Researcher: The target is the chi subunit of DNA polymerase III from Aliidiomarina.

Target sequence: MATATFYLLDDIGDAQLLPFICQQVSHFFRQGQRVLVMAEDQAQAEALDELLWQLPVDAFVPHHLSGEGGQGSPVEISWPQQANAAMRQVVINLATQAPSVAARAQRVVDVVPVETTQRAAARERFKQYRQFGLQPHTAHAELTRN

Starting antibody Fv, numbered sequentially along each chain: VH: EVQLVQSGAEVKKPGASVKVSCKASGYTLTLPFSYWVRQAPGQGLEWIGEIYLPNMRINFNEKFKSRATLTVDTSTSTAYLELSSLRSEDTAVYYCARGNNFDYWGQGTLVTVSS VL: DIQMTQSPSSLSASVGDRVTITCKASQNVLGLLAWFQQKPGKAPKGLIRSASVLFSGVPSRFSGSGSGTDFTLTISSLQPEDFATYYCQQSSSVPFTFGQGTKVEIK

Predicted structure:
Amino acid sequence: MATATFYLLDDIGDAQLLPFICQQVSHFFRQGQRVLVMAEDQAQAEALDELLWQLPVDAFVPHHLSGEGGQGSPVEISWPQQANAAMRQVVINLATQAPSVAARAQRVVDVVPVETTQRAAARERFKQYRQFGLQPHTAHAELTRN
Amino acid sequence: EVQLVQSGAEVKKPGASVKVSCKASGYTLTLPFSYWVRQAPGQGLEWIGEIYLPNMRINFNEKFKSRATLTVDTSTSTAYLELSSLRSEDTAVYYCARGNNFDYWGQGTLVTVSS
Amino acid sequence: DIQMTQSPSSLSASVGDRVTITCKASQNVLGLLAWFQQKPGKAPKGLIRSASVLFSGVPSRFSGSGSGTDFTLTISSLQPEDFATYYCQQSSSVPFTFGQGTKVEIK
């Protein structure tokens, strides 16, 4: 059954978003799954690309930005203006609008930020994932120590 | 530790304005929202609005938007609610709160509107 | 606006009783549901945030559960200091809204 998990960021704060996403990417990679991360824009995609080489500590997750020559990598990082993002089993979404590729994912990861306007956008994505036929639900975000 | 101290009770006539202050003390750097809530006598709680301090974005309950002004003086760590065109139904205890989700509350300020 | 409806509006219970209070939202609140306690003449005090997370310093006899539109506050063993009015509150959509309150009285 295809699911969408919205992680509430109020325990870790909005500043910990990208570290938390790196943790999620590593989790799915270690399960042997192929991951698409949809960033909000190219700048966020590039920041996440760089950070994923550093976090989680002692994890080495092969990844590439969409449009580079690394199509064999288990993790692709894209953004909405970038056409041709590869379809993957797992979609991790940071974009304001639900990405159309999420409609065919087996697993979607999304977030509910602390900031009030960003919460409203998350409500709209939650409704859209339900319309896609996913089963959306919420969970608490935690950063794992290791 | 973190404390919010509000200004004293006010008695106002209909049509007047009131300005309630809320001074924060203690460590507040991780408390990004400044909220205002009111409670009419014998009634429940009603959210008035908020300021998100990192960028000073304000959200209002639409019911109050035309009459309410929210401000913060960062040099004194003091938040203000100003409510204009007062009516008798504005008689209430006005609370400030601070945090990620109403973590700390002021003691309340009674505003009485009567002719 | 998202309307929050609490049940019951009041209840009486004895010290040591397990007390449950329910809160229904008119729309999904994404788990952004809090519970507050208010004693007469005092400001509200946070008990639970994000449906199930205790605020700092809140006794473990308080717990919250639920998702979507249906939420529950539980006091596992009522104490004399727990008689108060309890409010649920959603923070998923502006305006943030509170339930009408549940008054807990000790027999």

Modeller: Every structure and every effect on binding described here comes from computation, not from experiment.

Researcher: What does H:N59L/L:L32R do, with H: and L: marking the antibody's chains and target residues left unprefixed?

Modeller: It is predicted to weaken binding severely. H:N59 in CDR-H2 only grazes T116, while L:L32 in CDR-L1 rests against L8 and R119. The variant has no reliable docked structure, so its contacts are unknown. An arginine beside R119 could bring repulsion and crowding, but the blame cannot be assigned to either substitution. The starting antibody remains the working design.

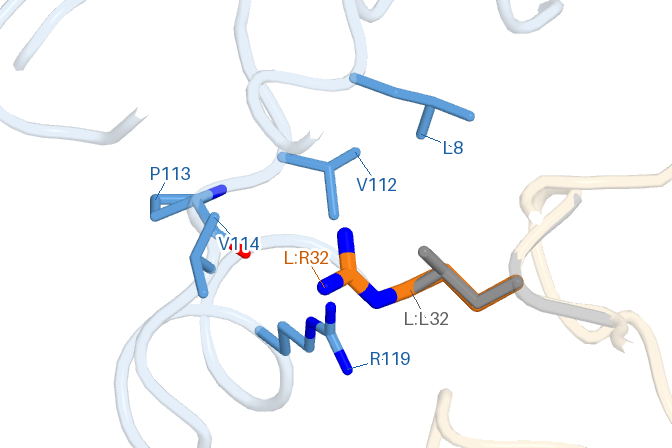
L:L32R laid onto the earlier pose near L8, V114 and R119, with the old side chain gray, the new one orange and target residues blue. In every panel, a dashed line is a polar contact in that particular model; the text goes by what most predictions agree on, which may be fewer bonds.

Researcher: How about L:S91G/L:V94P in CDR-L3?

Modeller: The calculation disfavors it. L:S91 hydrogen-bonds to the helical residue R119 through both backbone and side chain, and glycine keeps only the backbone bond. Proline sits more closely against T116 than valine does, but L:L30 loses contact with A122. The added packing may not repay those losses, and neither substitution is kept.

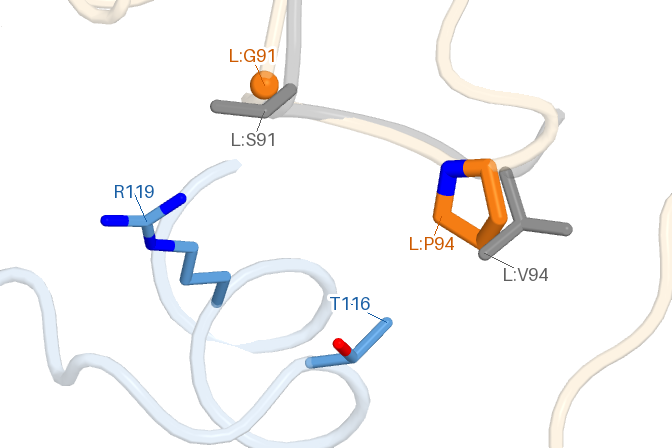
L:S91G/L:V94P with target T116 and R119.

Researcher: And L:G31V/L:V53Y?

Modeller: Predicted binding is essentially unchanged. Valine in CDR-L1 turns glancing contact with L8 and T138 into packing, and tyrosine in CDR-L2 does the same with H140, all on the target's strands. Meanwhile L:L30 leaves V112 and A122, and L:S93 leaves R123. The extra bulk seems to trade one set of contacts for another, so the working design stays.

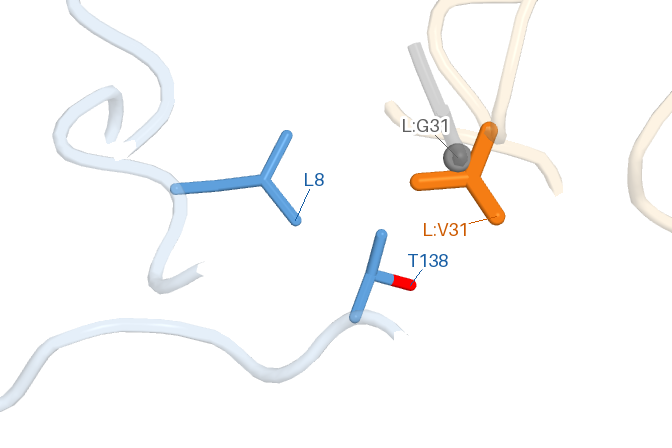
L:G31V with target L8 and T138.

Researcher: What happens with L:V29E alone?

Modeller: This variant is disfavored by the calculation. The CDR-L1 valine brushes R123, whereas the glutamate finds no lasting partner, and neighboring L:N28 loses its backbone hydrogen bond to R123. An acid might seem to suit a basic helix, but here it forms no salt bridge. Valine is retained.

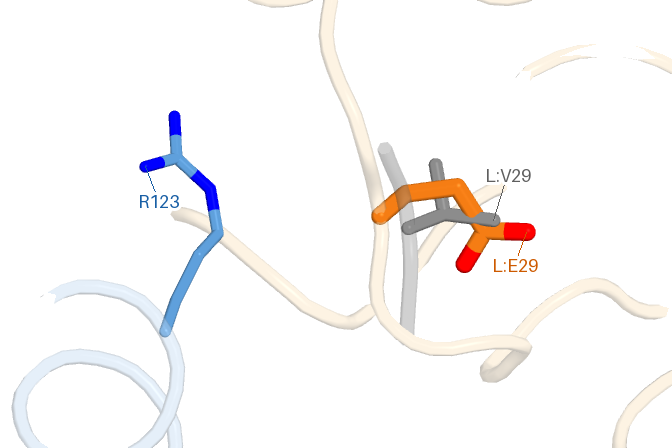
L:V29E with target R123.

Researcher: What about H:F33Y in CDR-H1?

Modeller: Binding is predicted to strengthen. Phenylalanine simply lies against V114. Tyrosine keeps that contact, extends it to E115, and hydrogen-bonds to the backbones of V114 and T116 and to the T116 side chain. Where this target loop enters a helix, polar groups are available that phenylalanine cannot engage, so the hydroxyl probably explains the gain. This becomes the working design.

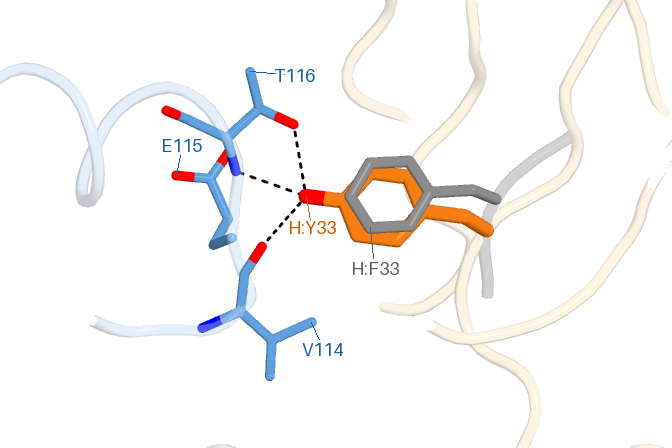
H:F33Y with target V114, E115 and T116.

Researcher: On that background, how does H:P54S/L:V29D fare?

Modeller: It is predicted to weaken binding. Neither proline nor serine at H:54 in CDR-H2 holds a target contact. L:V29 now has none either, and aspartate only skims R123, while L:S93 loses its packing there. These small shifts do not clearly explain the result, and the pair is dropped.

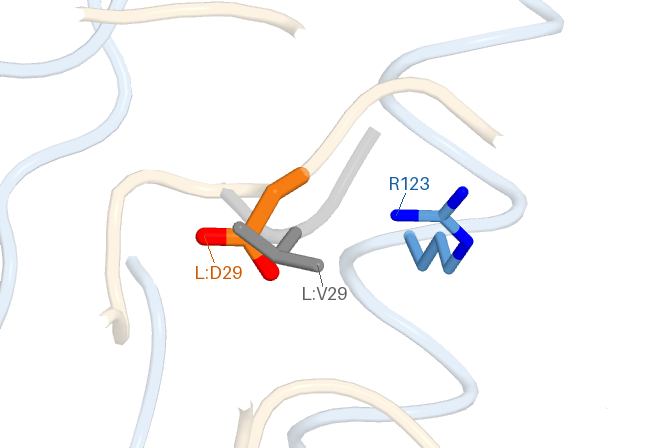
L:V29D with target R123.

Researcher: What does L:S92E do in CDR-L3?

Modeller: The calculation strongly disfavors it. Serine lightly touches R119, A120 and R123, while glutamate lies along R123 and forms a salt bridge. Elsewhere, H:N100 gains a hydrogen bond to the D10 backbone and L:V53 meets H140, but L:N28 and L:S93 lose their hold on R123. The glutamate may displace other partners of that arginine, although the contacts hardly explain so large a penalty. Serine stays.

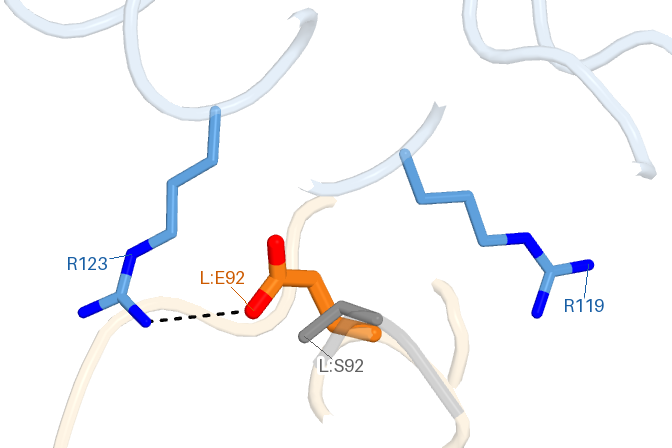
L:S92E with target R119 and R123.

Researcher: And H:Y52N/L:G31E?

Modeller: A large loss of binding is predicted. H:Y52 in CDR-H2 leans on E115, and L:G31 lies just within reach of L8. No dependable pose emerges for the variant. Asparagine removes a broad aromatic surface and glutamate puts charge beside a hydrophobic residue, so either could be responsible. Neither is carried forward.

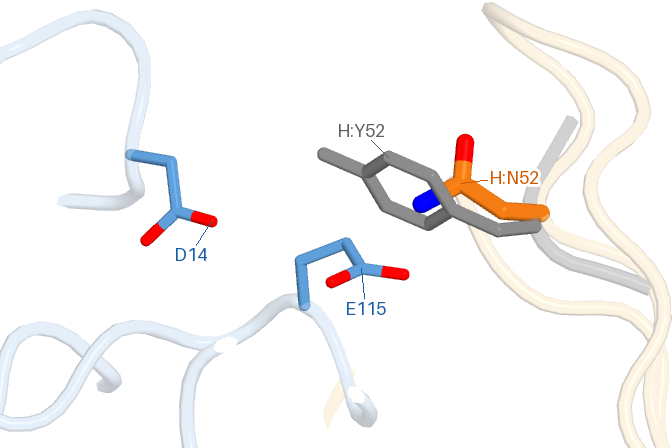
H:Y52N laid onto the earlier pose, with target D14 and E115.

Researcher: How does L:V29E behave with H:Y33 present?

Modeller: It is heavily disfavored by the calculation. Neither valine nor glutamate makes a steady target contact. H:R57 gains packing with E115 and H:N100 bonds to the D10 backbone, but L:N28 and L:S93 both let go of R123. The effect appears indirect, and its size is not evident from the contacts. The working design is unchanged.

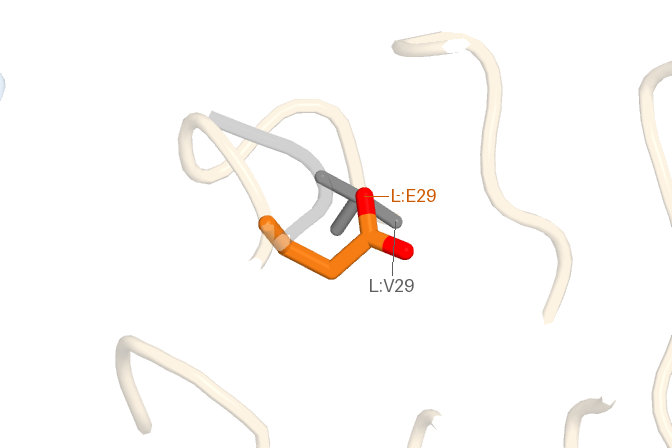
L:V29E, with no target residue close enough to be drawn.

Researcher: What about H:R57K/L:S50G?

Modeller: The calculation shows no real preference. In CDR-H2, arginine's loose contact with E115 and T117 gives way to lysine resting on T117. In CDR-L2, glycine gives up serine's hydrogen bond to D10 but bonds to H140 through its backbone, and L:V53 also settles against H140. The exchanges plausibly cancel, and the pair is not adopted.

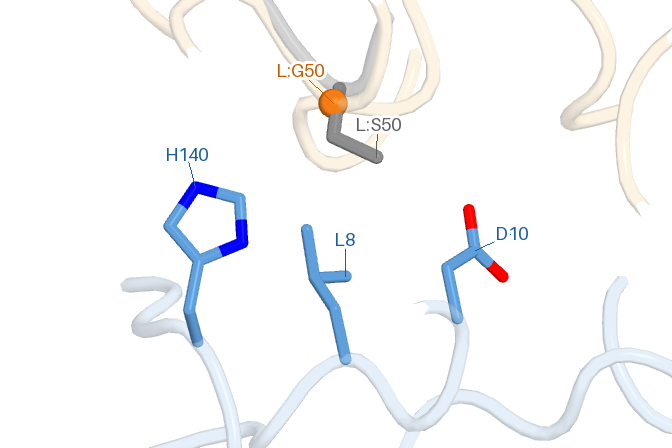
L:S50G with target L8, D10 and H140.

Researcher: And L:Q27L/L:V53L?

Modeller: Predicted binding stays about level. Leucine at L:27 in CDR-L1 cannot make glutamine's hydrogen bond to R123, and L:S93 also slips off that arginine. Leucine at L:53 fits against H140, where valine only grazes H140 and D11. Either the effects offset each other or these contacts matter little. The working design stands.

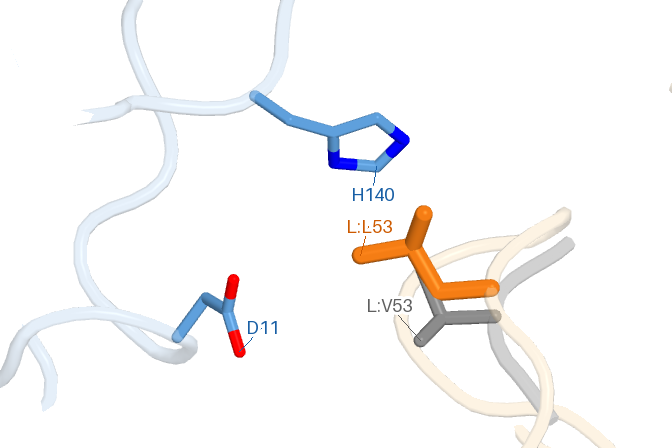
L:V53L with target D11 and H140.

Researcher: What does H:P32E/L:V29E give?

Modeller: This variant is favored by the calculation. Neither position holds a target contact before or after, but the interface shifts. H:N55 hydrogen-bonds to E115, and in CDR-H3, H:N100 bonds to the backbone of D10 and H:N101 to its side chain. The light chain gives up bonds from L:Q27 and L:N28 to R123, and from L:S50 to D10.

Since L:V29E alone is disfavored on the same background, H:P32E makes the difference, perhaps by freeing CDR-H1 from proline's constraint. Whether it would help without its partner is unknown. Both enter the working design.

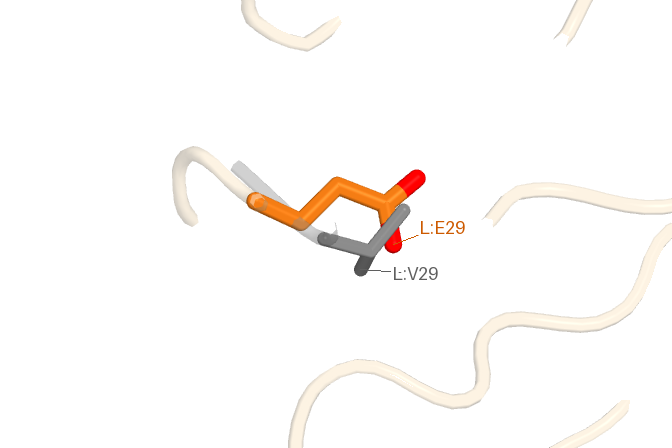
L:V29E, with no target residue near enough to be shown.

Researcher: How about H:R57N/L:S91W?

Modeller: It is predicted to weaken binding sharply. Asparagine, shorter and neutral, loses arginine's salt bridge to E115 and hardly reaches it. Tryptophan keeps the backbone bond from L:91 to R119. H:Y33 gains a bond to the V114 backbone and L:V53 meets H140, but the hydrogen bonds from H:N55, H:N100 and H:N101 disappear. Lost charge pairing or the bulky ring could be unseating the heavy chain. Neither substitution is kept.

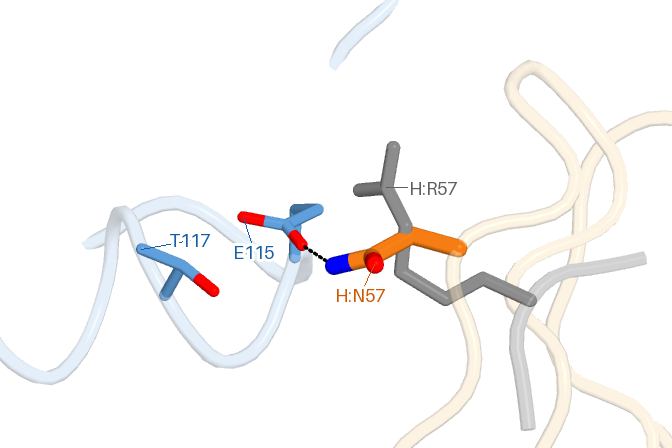
H:R57N with target E115 and T117.

Researcher: What happens with H:F102M/L:S92E?

Modeller: The prediction is for stronger binding. H:102 in CDR-H3 has no steady target contact as either residue. Glutamate at L:92 keeps serine's backbone bond to R123 and adds packing, without a salt bridge. H:Y33 and H:E50 close in on T116 and H:Y52 hydrogen-bonds to D14, while L:L30 loses packing with A122 and L:S50 with H140.

L:S92E alone is strongly disfavored earlier, so the methionine or the intervening substitutions may change how it fits. The credit cannot be divided, and both join the working design.

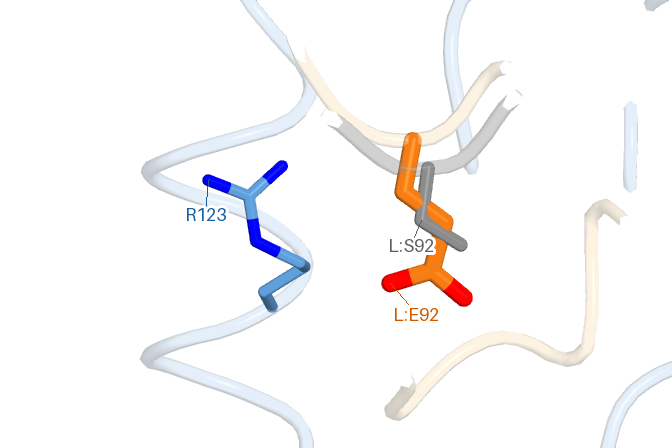
L:S92E with target R123.

Researcher: What about the double reversion H:Y33F/L:E29V?

Modeller: The calculation disfavors it by a wide margin. Phenylalanine keeps only the V114 contact, losing tyrosine's hydrogen bonds to T116 and its packing with E115 and T116. In the working design, L:E29 now lies along R123 and K127 and forms a salt bridge with R130, none of which valine maintains. Contacts from H:Y52 to D14, H:N55 to E115 and H:N100 to D10 also go. New bonds from L:S50 to D10 and L:S93 to R123 apparently cannot compensate, so the reversions are set aside.

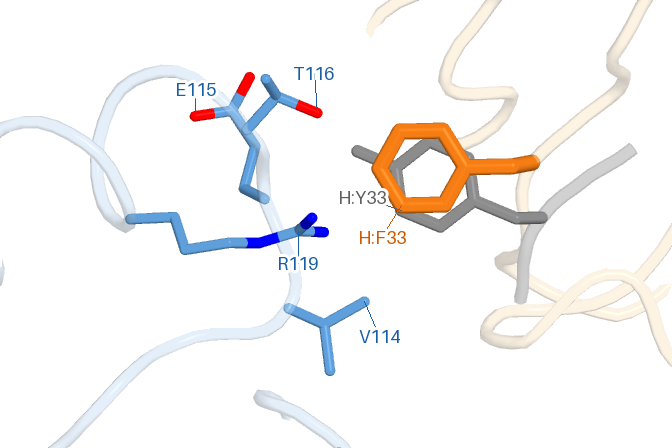
H:Y33F with target V114, E115, T116 and R119.

Researcher: And L:E29V by itself?

Modeller: This too is predicted to weaken binding greatly. The contacts with R123, K127 and R130 vanish. L:L30 regains A122, but H:Y33 loses a hydrogen bond to T116, H:Y52 its bond to D14, and H:N100 its packing with D10. Glutamate, disfavored as a lone substitution earlier, thus matters here, probably because it now reaches the basic helix and steadies the whole pose. It stays.

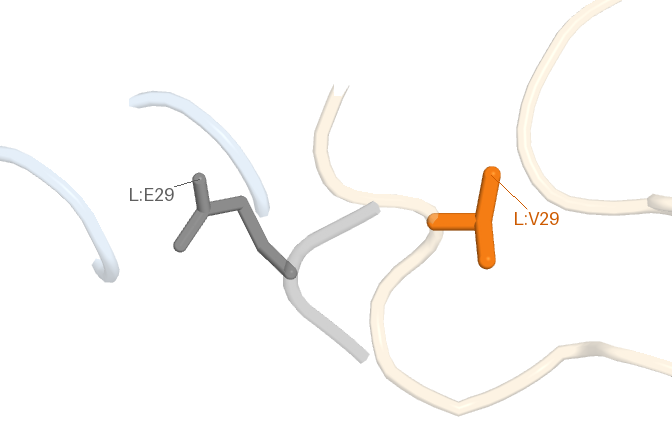
L:E29V, with the old binder laid onto the new pose and no target residue close enough to be drawn.

Researcher: Which design is best overall?

Modeller: It is the working design, carrying H:P32E/H:F33Y/H:F102M/L:V29E/L:S92E. Its interface is confidently modelled, and it is predicted to bind far more strongly than the starting antibody.

Its sequence: VH: EVQLVQSGAEVKKPGASVKVSCKASGYTLTLEYSYWVRQAPGQGLEWIGEIYLPNMRINFNEKFKSRATLTVDTSTSTAYLELSSLRSEDTAVYYCARGNNMDYWGQGTLVTVSS VL: DIQMTQSPSSLSASVGDRVTITCKASQNELGLLAWFQQKPGKAPKGLIRSASVLFSGVPSRFSGSGSGTDFTLTISSLQPEDFATYYCQQSESVPFTFGQGTKVEIK

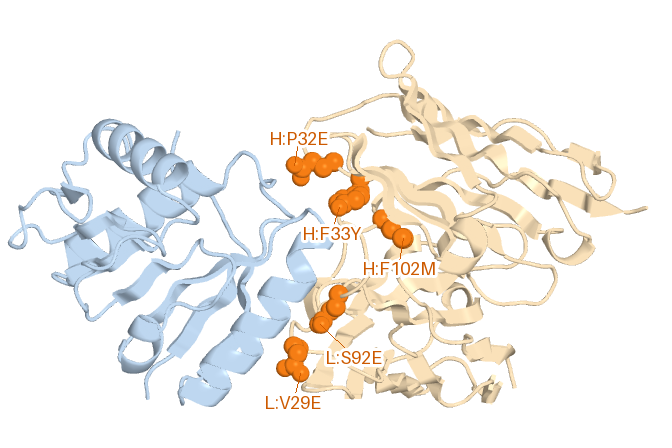
The whole final complex, with the target pale blue, the binder pale orange and side chains that differ from the start as orange spheres.

Researcher: What does this target want from a binder?

Modeller: At V114 to T116, the predictions favor an aromatic ring that can also hydrogen-bond, and tyrosine at H:33 is the clearest single gain. Around it, H:E50 bonds to T116, while H:Y52, H:N55 and the positive H:R57 engage E115. The acidic D10 and D11 are met by hydrogen-bond donors at H:N100 and H:N101 and by the framework's positive L:R49.

Hydrophobic side chains at L:L30 and L:L32 cover L8, V112, F126 and parts of R119 and R123. The backbones of L:S91 and L:E92 bond to those arginines. Glutamates at L:29 and L:92 are favored along this basic helix only in combination with other substitutions, including ones at H:32 and H:102, away from direct contact.

The predictions argue against adding acids just because arginines are near. They also suggest caution with charge at L:31 or L:32, shrinking H:Y52, neutralizing H:R57, and glycine or tryptophan at L:91, though each of these appears only in a pair. Extra bulk at L:53 brings no net predicted gain in either variant that carries it.